Designing a nanobody against the metallochaperone ArsD

The starting design was a 125-residue nanobody that sat against a mostly helical patch of ArsD, the arsenite efflux transporter metallochaperone from Domibacillus. All structures and binding outcomes here were estimated by computation, and none was measured.

Target sequence: MTTIHIFDPAMCCSGTCGPRVDPELARVAASVHMWQEKGAHIKRFNLADHSEAFLENETVHTLMQEKGPGILPIIFLNGEVVKERMYPTDAEFAEWLGAEAGSLQK

Starting nanobody: QVQLVESGGGSVQAGGSLRLSCAASGNISSIKTMGWFRQGPGKEREGVASILTEVGTTYYTDSVKGRFTISQDNAKNTIYLQMNSLKPEDTAMYFCAGAVNWILRIRPPSDYDYWGRGTQVTVSS

Folding the sequences together gives this model.
């Protein structure tokens, strides 16, 4: 079973961040939602609200201490870091998750 | 070596507001986290609010959420604590602290490396 964990930077409160939605963040949110509706195992943790997850993951904690919080996002695929500073593309989501979805389709 | 100097303390009636400042000097590039602590009469020093420098992520203890705001001005190497809707329970000596590590959430004083001498805040009924 494919598992994706995304460690996000802190999200601003609505109304206290810039005047517009970042299209990349909107794309990622939509893709994650779509794949979760199809049963994909994707979890997201943000630095502000889920700080315990950052502390409990030794790899994330070490990367944060060595490179600072600017290293976020950090993307895990099946427990291994596959991306830093960048979110998965739609093609990457499909590559990682589509084989599992294809095997469920008969 | 880092020096932290607090200012802005004083006396205010309940419901009032105060803004504390903490100016940092010295080798401030080593400071990854800054925060505010307070120590009330007969109580242990407790964390109030903290901020991760460079990215501005903030953390608050539950008793001050929605009332206090920590912020920073990197051009002046200064952090602030805006304290609104003050209560007598907020009466304490407030300390500025700095740490060389990225400290997530509110943590004990032992996690911090540098300390100011404190500024008194007194809230009367």
């Amino acid at each position: 079973m494919t598992t994706i964990h995304i460690f996000d930077p802190a999200m601003c409160c609505s109304g206290t961040c810039g005047p517009r939605v970042d299209p990349e963040l909107a794309r990622v949110a939509a893709s994650v939602h779509m794949w979760q509706e199809k049963g994909a195992h994707i979890k997201r943790f943000n630095l502000a609200d889920h700080s315990e997850a950052f502390l409990e993951n030794e790899t994330v904690h070490t990367l944060m201490q060595e490179k600072g919080p600017g290293i976020l996002p950090i993307i895990f695929l099946n427990g291994e870091v596959v991306k830093e500073r960048m979110y998965p593309t739609d093609a990457e989501f499909a590559e990682w998750l589509g084989a599992e979805a294809g095997s469920l389709q008969k | 070596q880092v020096q932290l100097v607090e200012s802005g303390g004083g006396s205010v009636q309940a419901g009032g507001s105060l803004r504390l400042s903490c100016a940092a000097s010295g080798n401030i590039s080593s400071i990854k986290t800054m925060g505010w602590f307070r120590q009330g009469p007969g109580k242990e020093r407790e964390g109030v609010a903290s901020i991760l420098t460079e990215v501005g992520t903030t953390y608050y203890t539950d008793s001050v959420k929605g009332r206090f705001t920590i912020s920073q001005d990197n051009a002046k190497n200064t952090i602030y604590l805006q304290m609104n809707s003050l209560k007598p329970e907020d009466t304490a000596m407030y300390f500025c602290a700095g740490a060389v590590n990225w400290i997530l959430r509110i943590r004990p004083p032992s996690d911090y490396d540098y300390w100011g001498r404190g500024t008194q805040v007194t809230v009367s009924s």

Residues are numbered sequentially along each chain, not by an antibody scheme. In the nanobody's CDR2 loop, Leu52 rested on target Leu47, Val55 on Pro69, and Thr57 on Ala10, Leu47 and Ala48, while Tyr59 hydrogen-bonded to the Leu47 backbone. In CDR3, Trp102 lay across target Gln65, Gly68 and Pro69, Leu104 met a hydrophobic cluster, and Arg105 formed a salt bridge with Glu52. Each design was made from the best design so far and compared with it. Mutations always refer to the nanobody.

1. The first design combined L52S, N101R and L104R. Leu52 had touched target Leu47, Asn101 had grazed Gln65, and Leu104 had nestled against Leu47, Phe54 and Leu55. The combination was predicted to diminish binding, and no reliable pose emerged. Trading two leucines for polar residues plausibly left the hydrophobic patch poorly covered.

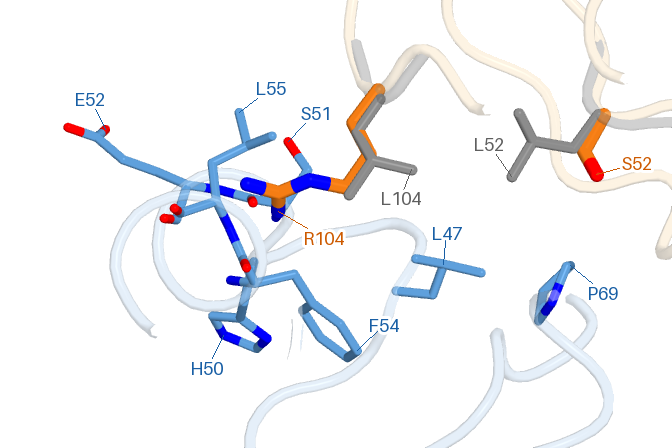
L104R and L52S laid onto the earlier pose near target Leu47, Phe54 and Leu55, with old side chains gray, new ones orange and target residues blue. Dashes in these pictures mark polar contacts in a single prediction; the text goes by what most predictions agree on, which may be fewer bonds.

2. Next came V55P, Y59S and L104P. Val55 had contacted target Pro69, Tyr59 the Leu47 backbone and Ala48, and Leu104 the hydrophobic cluster. Predicted binding was diminished, with no trustworthy placement. Serine has far less reach than tyrosine, and either proline could have distorted its loop.

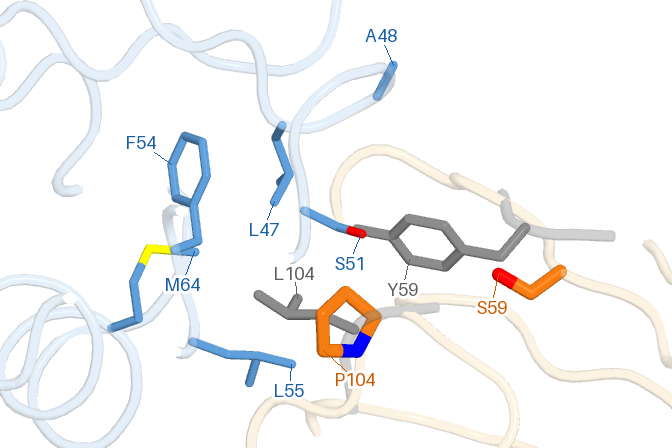
L104P and Y59S near target Leu47, Ala48, Phe54 and Leu55.

3. This design carried I31L, V100K and W102Y. Only Trp102 had held steady contacts, covering target Gln65, Gly68 and Pro69 and making a backbone hydrogen bond to Gln65. Binding was predicted to stay about the same, so the starting design was retained. Tyr102 reproduced those contacts, while Leu31 and Lys100 made no lasting ones. A smaller aromatic ring apparently could cover the same surface.

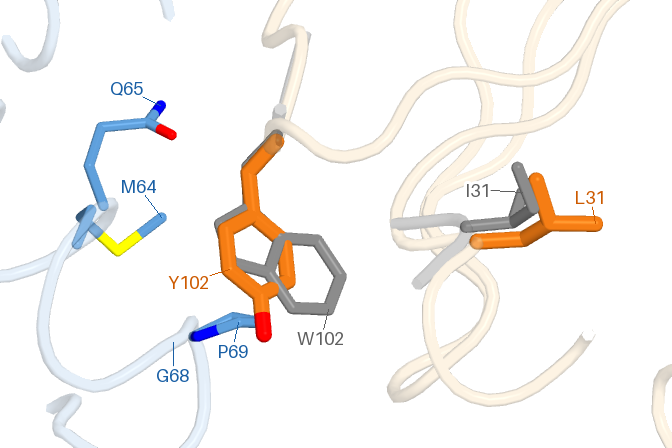
W102Y and I31L, with target Gln65, Gly68 and Pro69.

4. L52R and L104G replaced the two leucines that shared target Leu47. The pair was predicted to diminish binding, and the model could not settle on a pose. Glycine offers no side chain to Phe54 and Leu55, and arginine would bring charge to a nonpolar contact, so either could have been responsible.

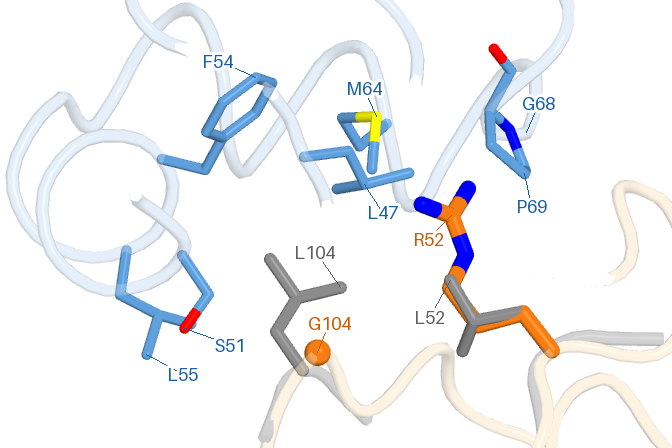
L104G and L52R laid onto the earlier pose near target Leu47, Phe54 and Leu55.

5. The same two leucines, both neighbors of target Leu47, were changed by L52W and L104D. Binding was again expected to diminish, and the placement was uncertain. Burying aspartate among hydrophobic residues costs it favorable interactions with water, and tryptophan may have been too bulky.

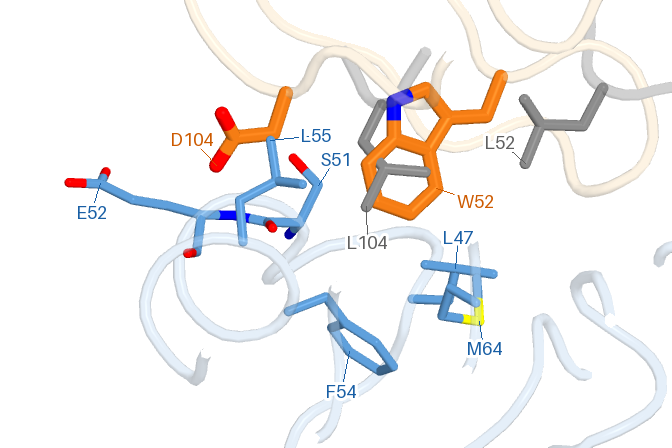
L104D and L52W near target Leu47, Phe54 and Leu55.

6. L52Y was paired with R105K. Leu52 had leaned on target Leu47, while Arg105 had touched Leu55 and paired with Glu52. The prediction was diminished binding, without a dependable pose. Lysine keeps the positive charge but lacks arginine's broad hydrogen-bonding group; alternatively, the tyrosine ring may have crowded the interface.

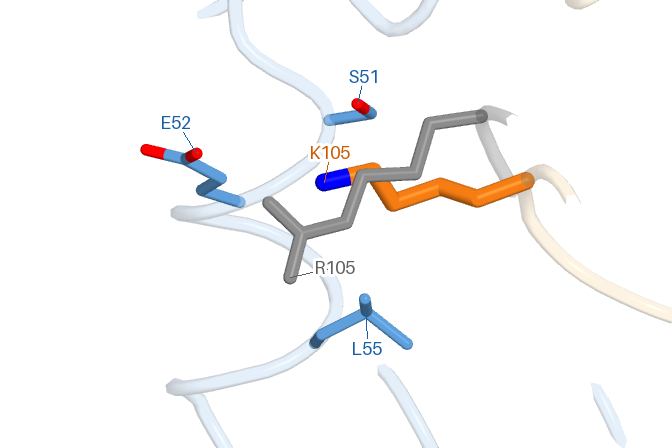
R105K near target Ser51, Glu52 and Leu55.

7. L52E, N101D and L104R altered the contact with target Leu47, the faint touch on Gln65 and the contact with the hydrophobic cluster, respectively. Together they were predicted to diminish binding. No convincing pose was found, perhaps because two charges now faced a largely nonpolar surface.

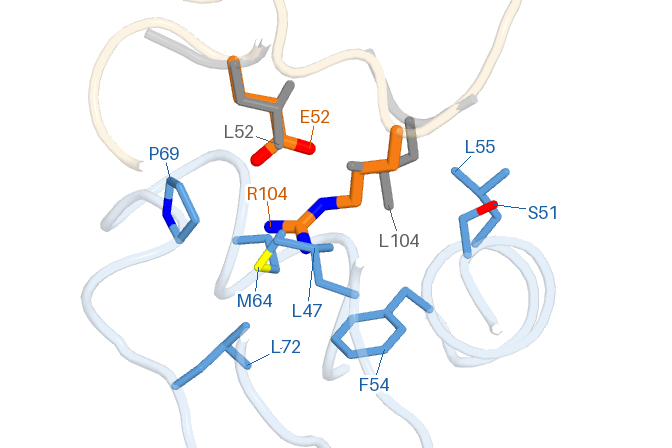
L104R and L52E laid onto the earlier pose near target Leu47, Phe54 and Leu55.

8. T57Y and L104V followed. Thr57 had sat against target Ala10, Leu47 and Ala48, and Leu104 against Leu47, Phe54 and Leu55. These mutations were expected to diminish binding and left the pose unresolved. Valine is hydrophobic but may have been too short, while tyrosine may have overfilled the threonine's space.

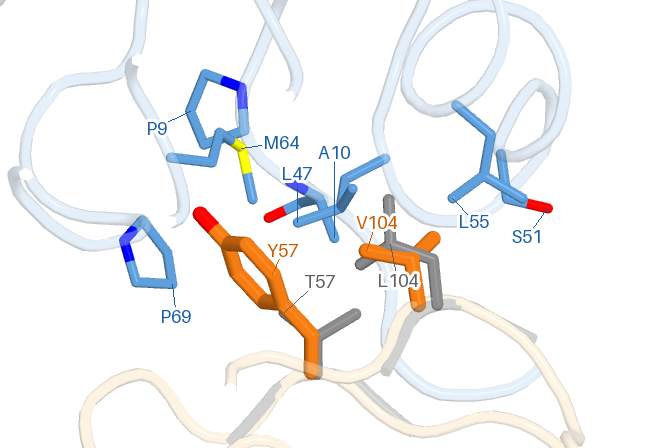
T57Y and L104V near target Ala10, Leu47 and Leu55.

9. T57V came with D111E. Thr57 had touched target Ala10, Leu47 and Ala48, whereas Asp111 had no steady partner. This pair was predicted to boost binding and became the best design so far. Val57 kept Leu47 and Ala48 but lost Ala10, Glu111 stayed clear of the target, and Arg105 gained packing and a hydrogen bond with target Ser51. Swapping threonine's hydroxyl for a methyl plausibly suited the nonpolar site, although the two mutations were not separated.

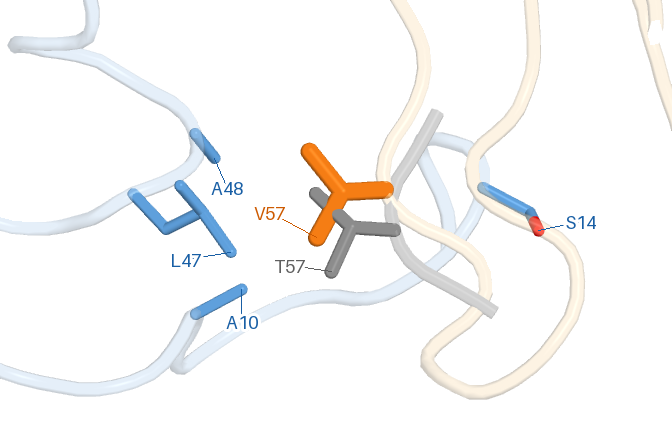
T57V near target Ala10, Leu47 and Ala48.

10. V55L and W102S changed two residues resting on target Pro69, with Trp102 also covering Gln65 and Gly68. Predicted binding diminished sharply, and no reliable pose remained. Losing the broad aromatic face was a likely cause, though the longer leucine might also have fitted badly.

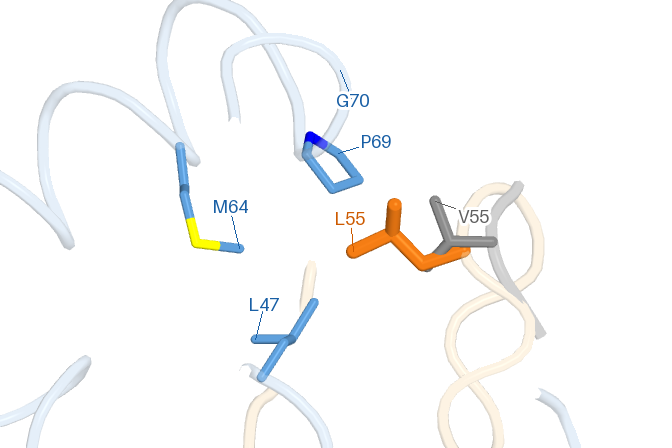
V55L laid onto the earlier pose near target Leu47, Met64 and Pro69.

11. V57I was combined with R105D. Val57 had contacted target Leu47 and Ala48, and Arg105 had engaged Ser51, Leu55 and Glu52. The design was predicted to diminish binding. Ile57 reached Ala10 as well, but Asp105 kept only a hydrogen bond to Ser51. Replacing the salt bridge with a like charge near Glu52, and losing the packing on Leu55, probably outweighed the added contact.

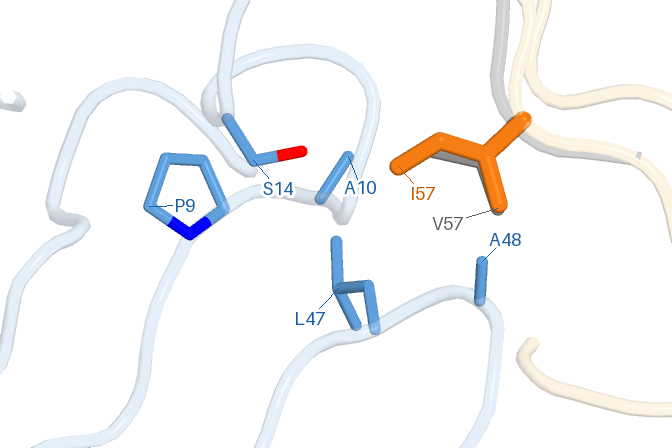
V57I near target Ala10, Leu47 and Ala48.

12. This design introduced L52I, N101R and W102Y. Leu52 had touched target Leu47, Asn101 had brushed Gln65, and Trp102 had covered Gln65, Gly68 and Pro69. A boost in binding was predicted, and all three mutations were carried forward. Ile52 made no steady contact, Arg101 still only brushed Gln65, and Tyr102 preserved the tryptophan's contacts. Nanobody Glu54 now rested on Pro69, so a small shift in CDR2 may have helped, but no single mutation could be credited.

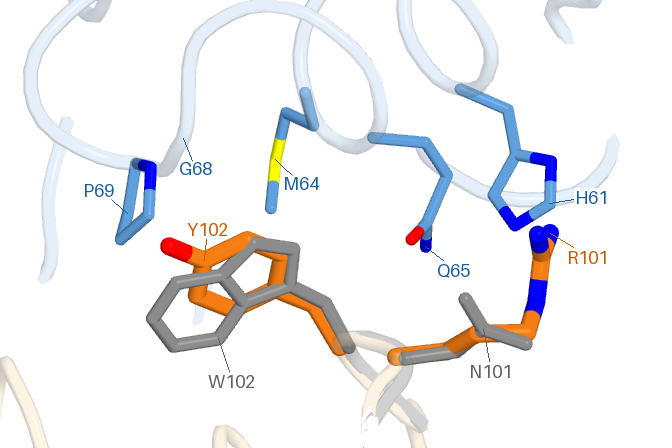
W102Y and N101R near target Gln65, Gly68 and Pro69.

13. E54R, R101K and Y102F came next. Glu54 had touched target Pro69, Arg101 had skimmed Gln65, and Tyr102 had spanned Gln65, Gly68 and Pro69. The set was predicted to diminish binding greatly, with no credible pose. The charge reversal at position 54 was the most drastic change, but the earlier contacts did not reveal the cause.

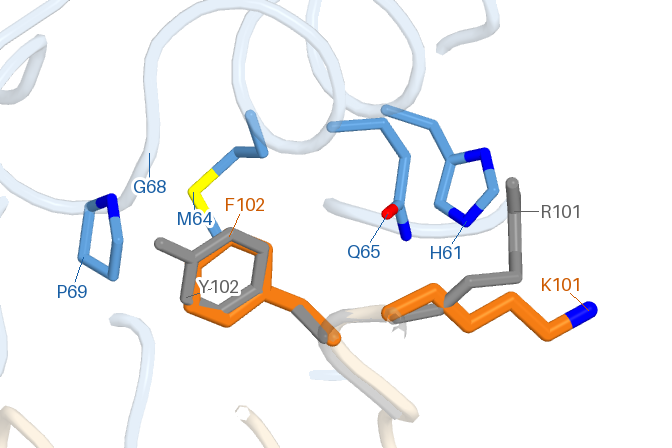
Y102F and R101K near target Gln65, Gly68 and Pro69.

14. I103L and I106V altered two CDR3 residues that lacked steady target contacts. They were predicted to boost binding, giving a new best design so far. Neither new side chain engaged the target, so contacts did not explain the gain. They may have adjusted the loop that presents Tyr102, Leu104 and Arg105.

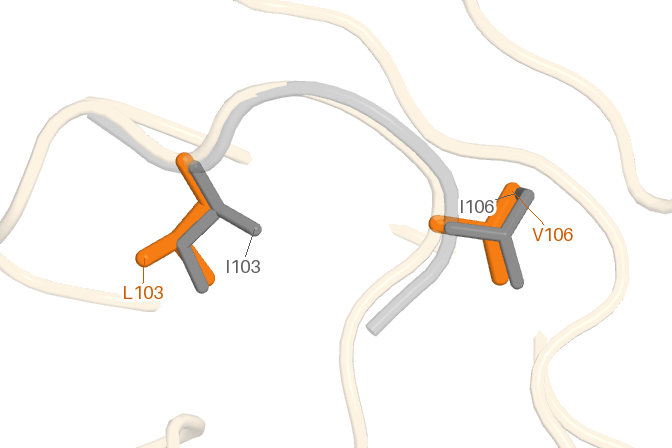
I103L and I106V, with no target residue close enough to be drawn.

15. Y102W and E111D restored two starting residues. Tyr102 had lain over target Gln65, Gly68 and Pro69, while Glu111 had no steady contact. The reversions were expected to diminish binding. Trp102 made the same contacts and Asp111 made none, leaving the reason unclear. Since tyrosine had also appeared in the neutral design 3, it could not simply be assumed the stronger choice.

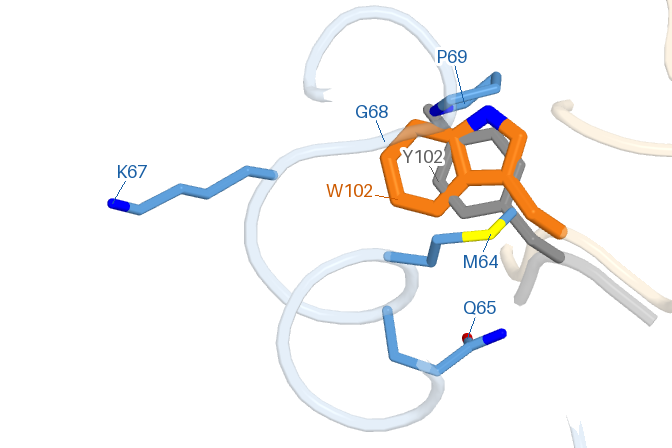
Y102W near target Gln65, Gly68 and Pro69.

16. V57F, Y102H and L104W were made together. Val57 had touched target Leu47 and Ala48, Tyr102 the surface around Pro69, and Leu104 Leu47, Ser51, Phe54 and Leu55. Binding was predicted to diminish severely, and the nanobody could not be placed with confidence. Two large rings may have crowded Leu47, while histidine offered a smaller, more polar face.

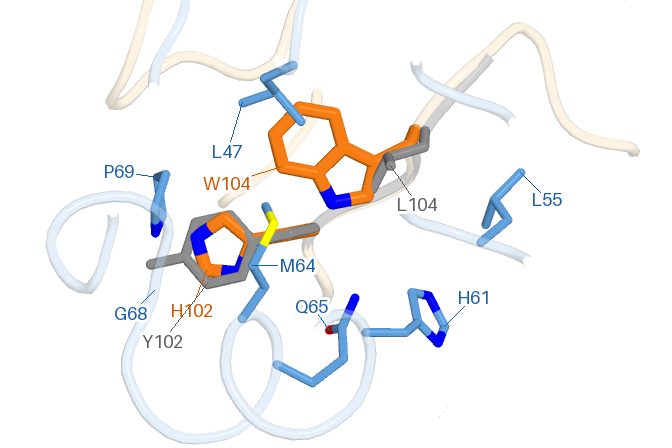
L104W and Y102H laid onto the earlier pose near target Leu47, Leu55, Gln65 and Pro69.

The best overall was design 14, carrying L52I, T57V, N101R, W102Y, I103L, I106V and D111E. It was predicted to bind far better than the start, with moderate confidence in its modelled interface.

Final nanobody: QVQLVESGGGSVQAGGSLRLSCAASGNISSIKTMGWFRQGPGKEREGVASIITEVGVTYYTDSVKGRFTISQDNAKNTIYLQMNSLKPEDTAMYFCAGAVRYLLRVRPPSEYDYWGRGTQVTVSS

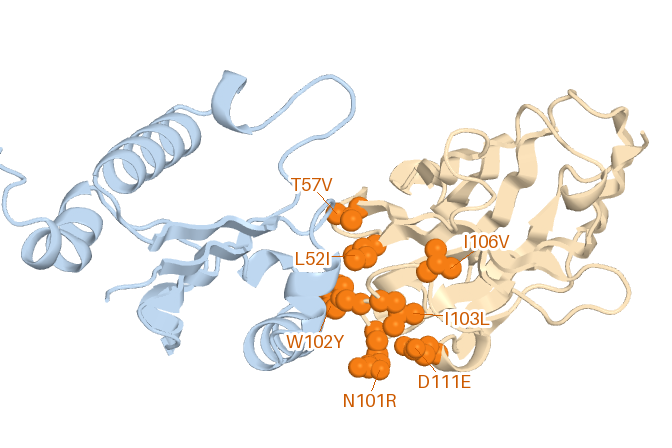
The whole final complex, with the target pale blue, the nanobody pale orange and side chains that differ from the start as orange spheres.

The predictions favored a binder that covered the nonpolar surface around target Leu47 with modest side chains: valine at nanobody position 57, and leucine at 104 reaching Phe54 and Leu55. They favored tyrosine or tryptophan at 102 over target Gln65, Gly68 and Pro69, with nanobody Glu54 and Val55 also resting on Pro69. Polar anchoring came from Tyr59 bonding to the target's Leu47 backbone, the backbone hydrogen bond between position 102 and Gln65, and Arg105 pairing with Glu52. Position 52 needed no steady contact, but only designs with leucine or isoleucine there fared well.

Because mutations always came in groups, the cautions apply to combinations. The predictions disfavored every design that replaced Leu104 or Arg105, put an aromatic ring at 57, or placed charged, polar or bulky residues at 52. They also argued against dropping tyrosine or tryptophan from 102, while leaving room for conservative changes in CDR3 away from the contact surface.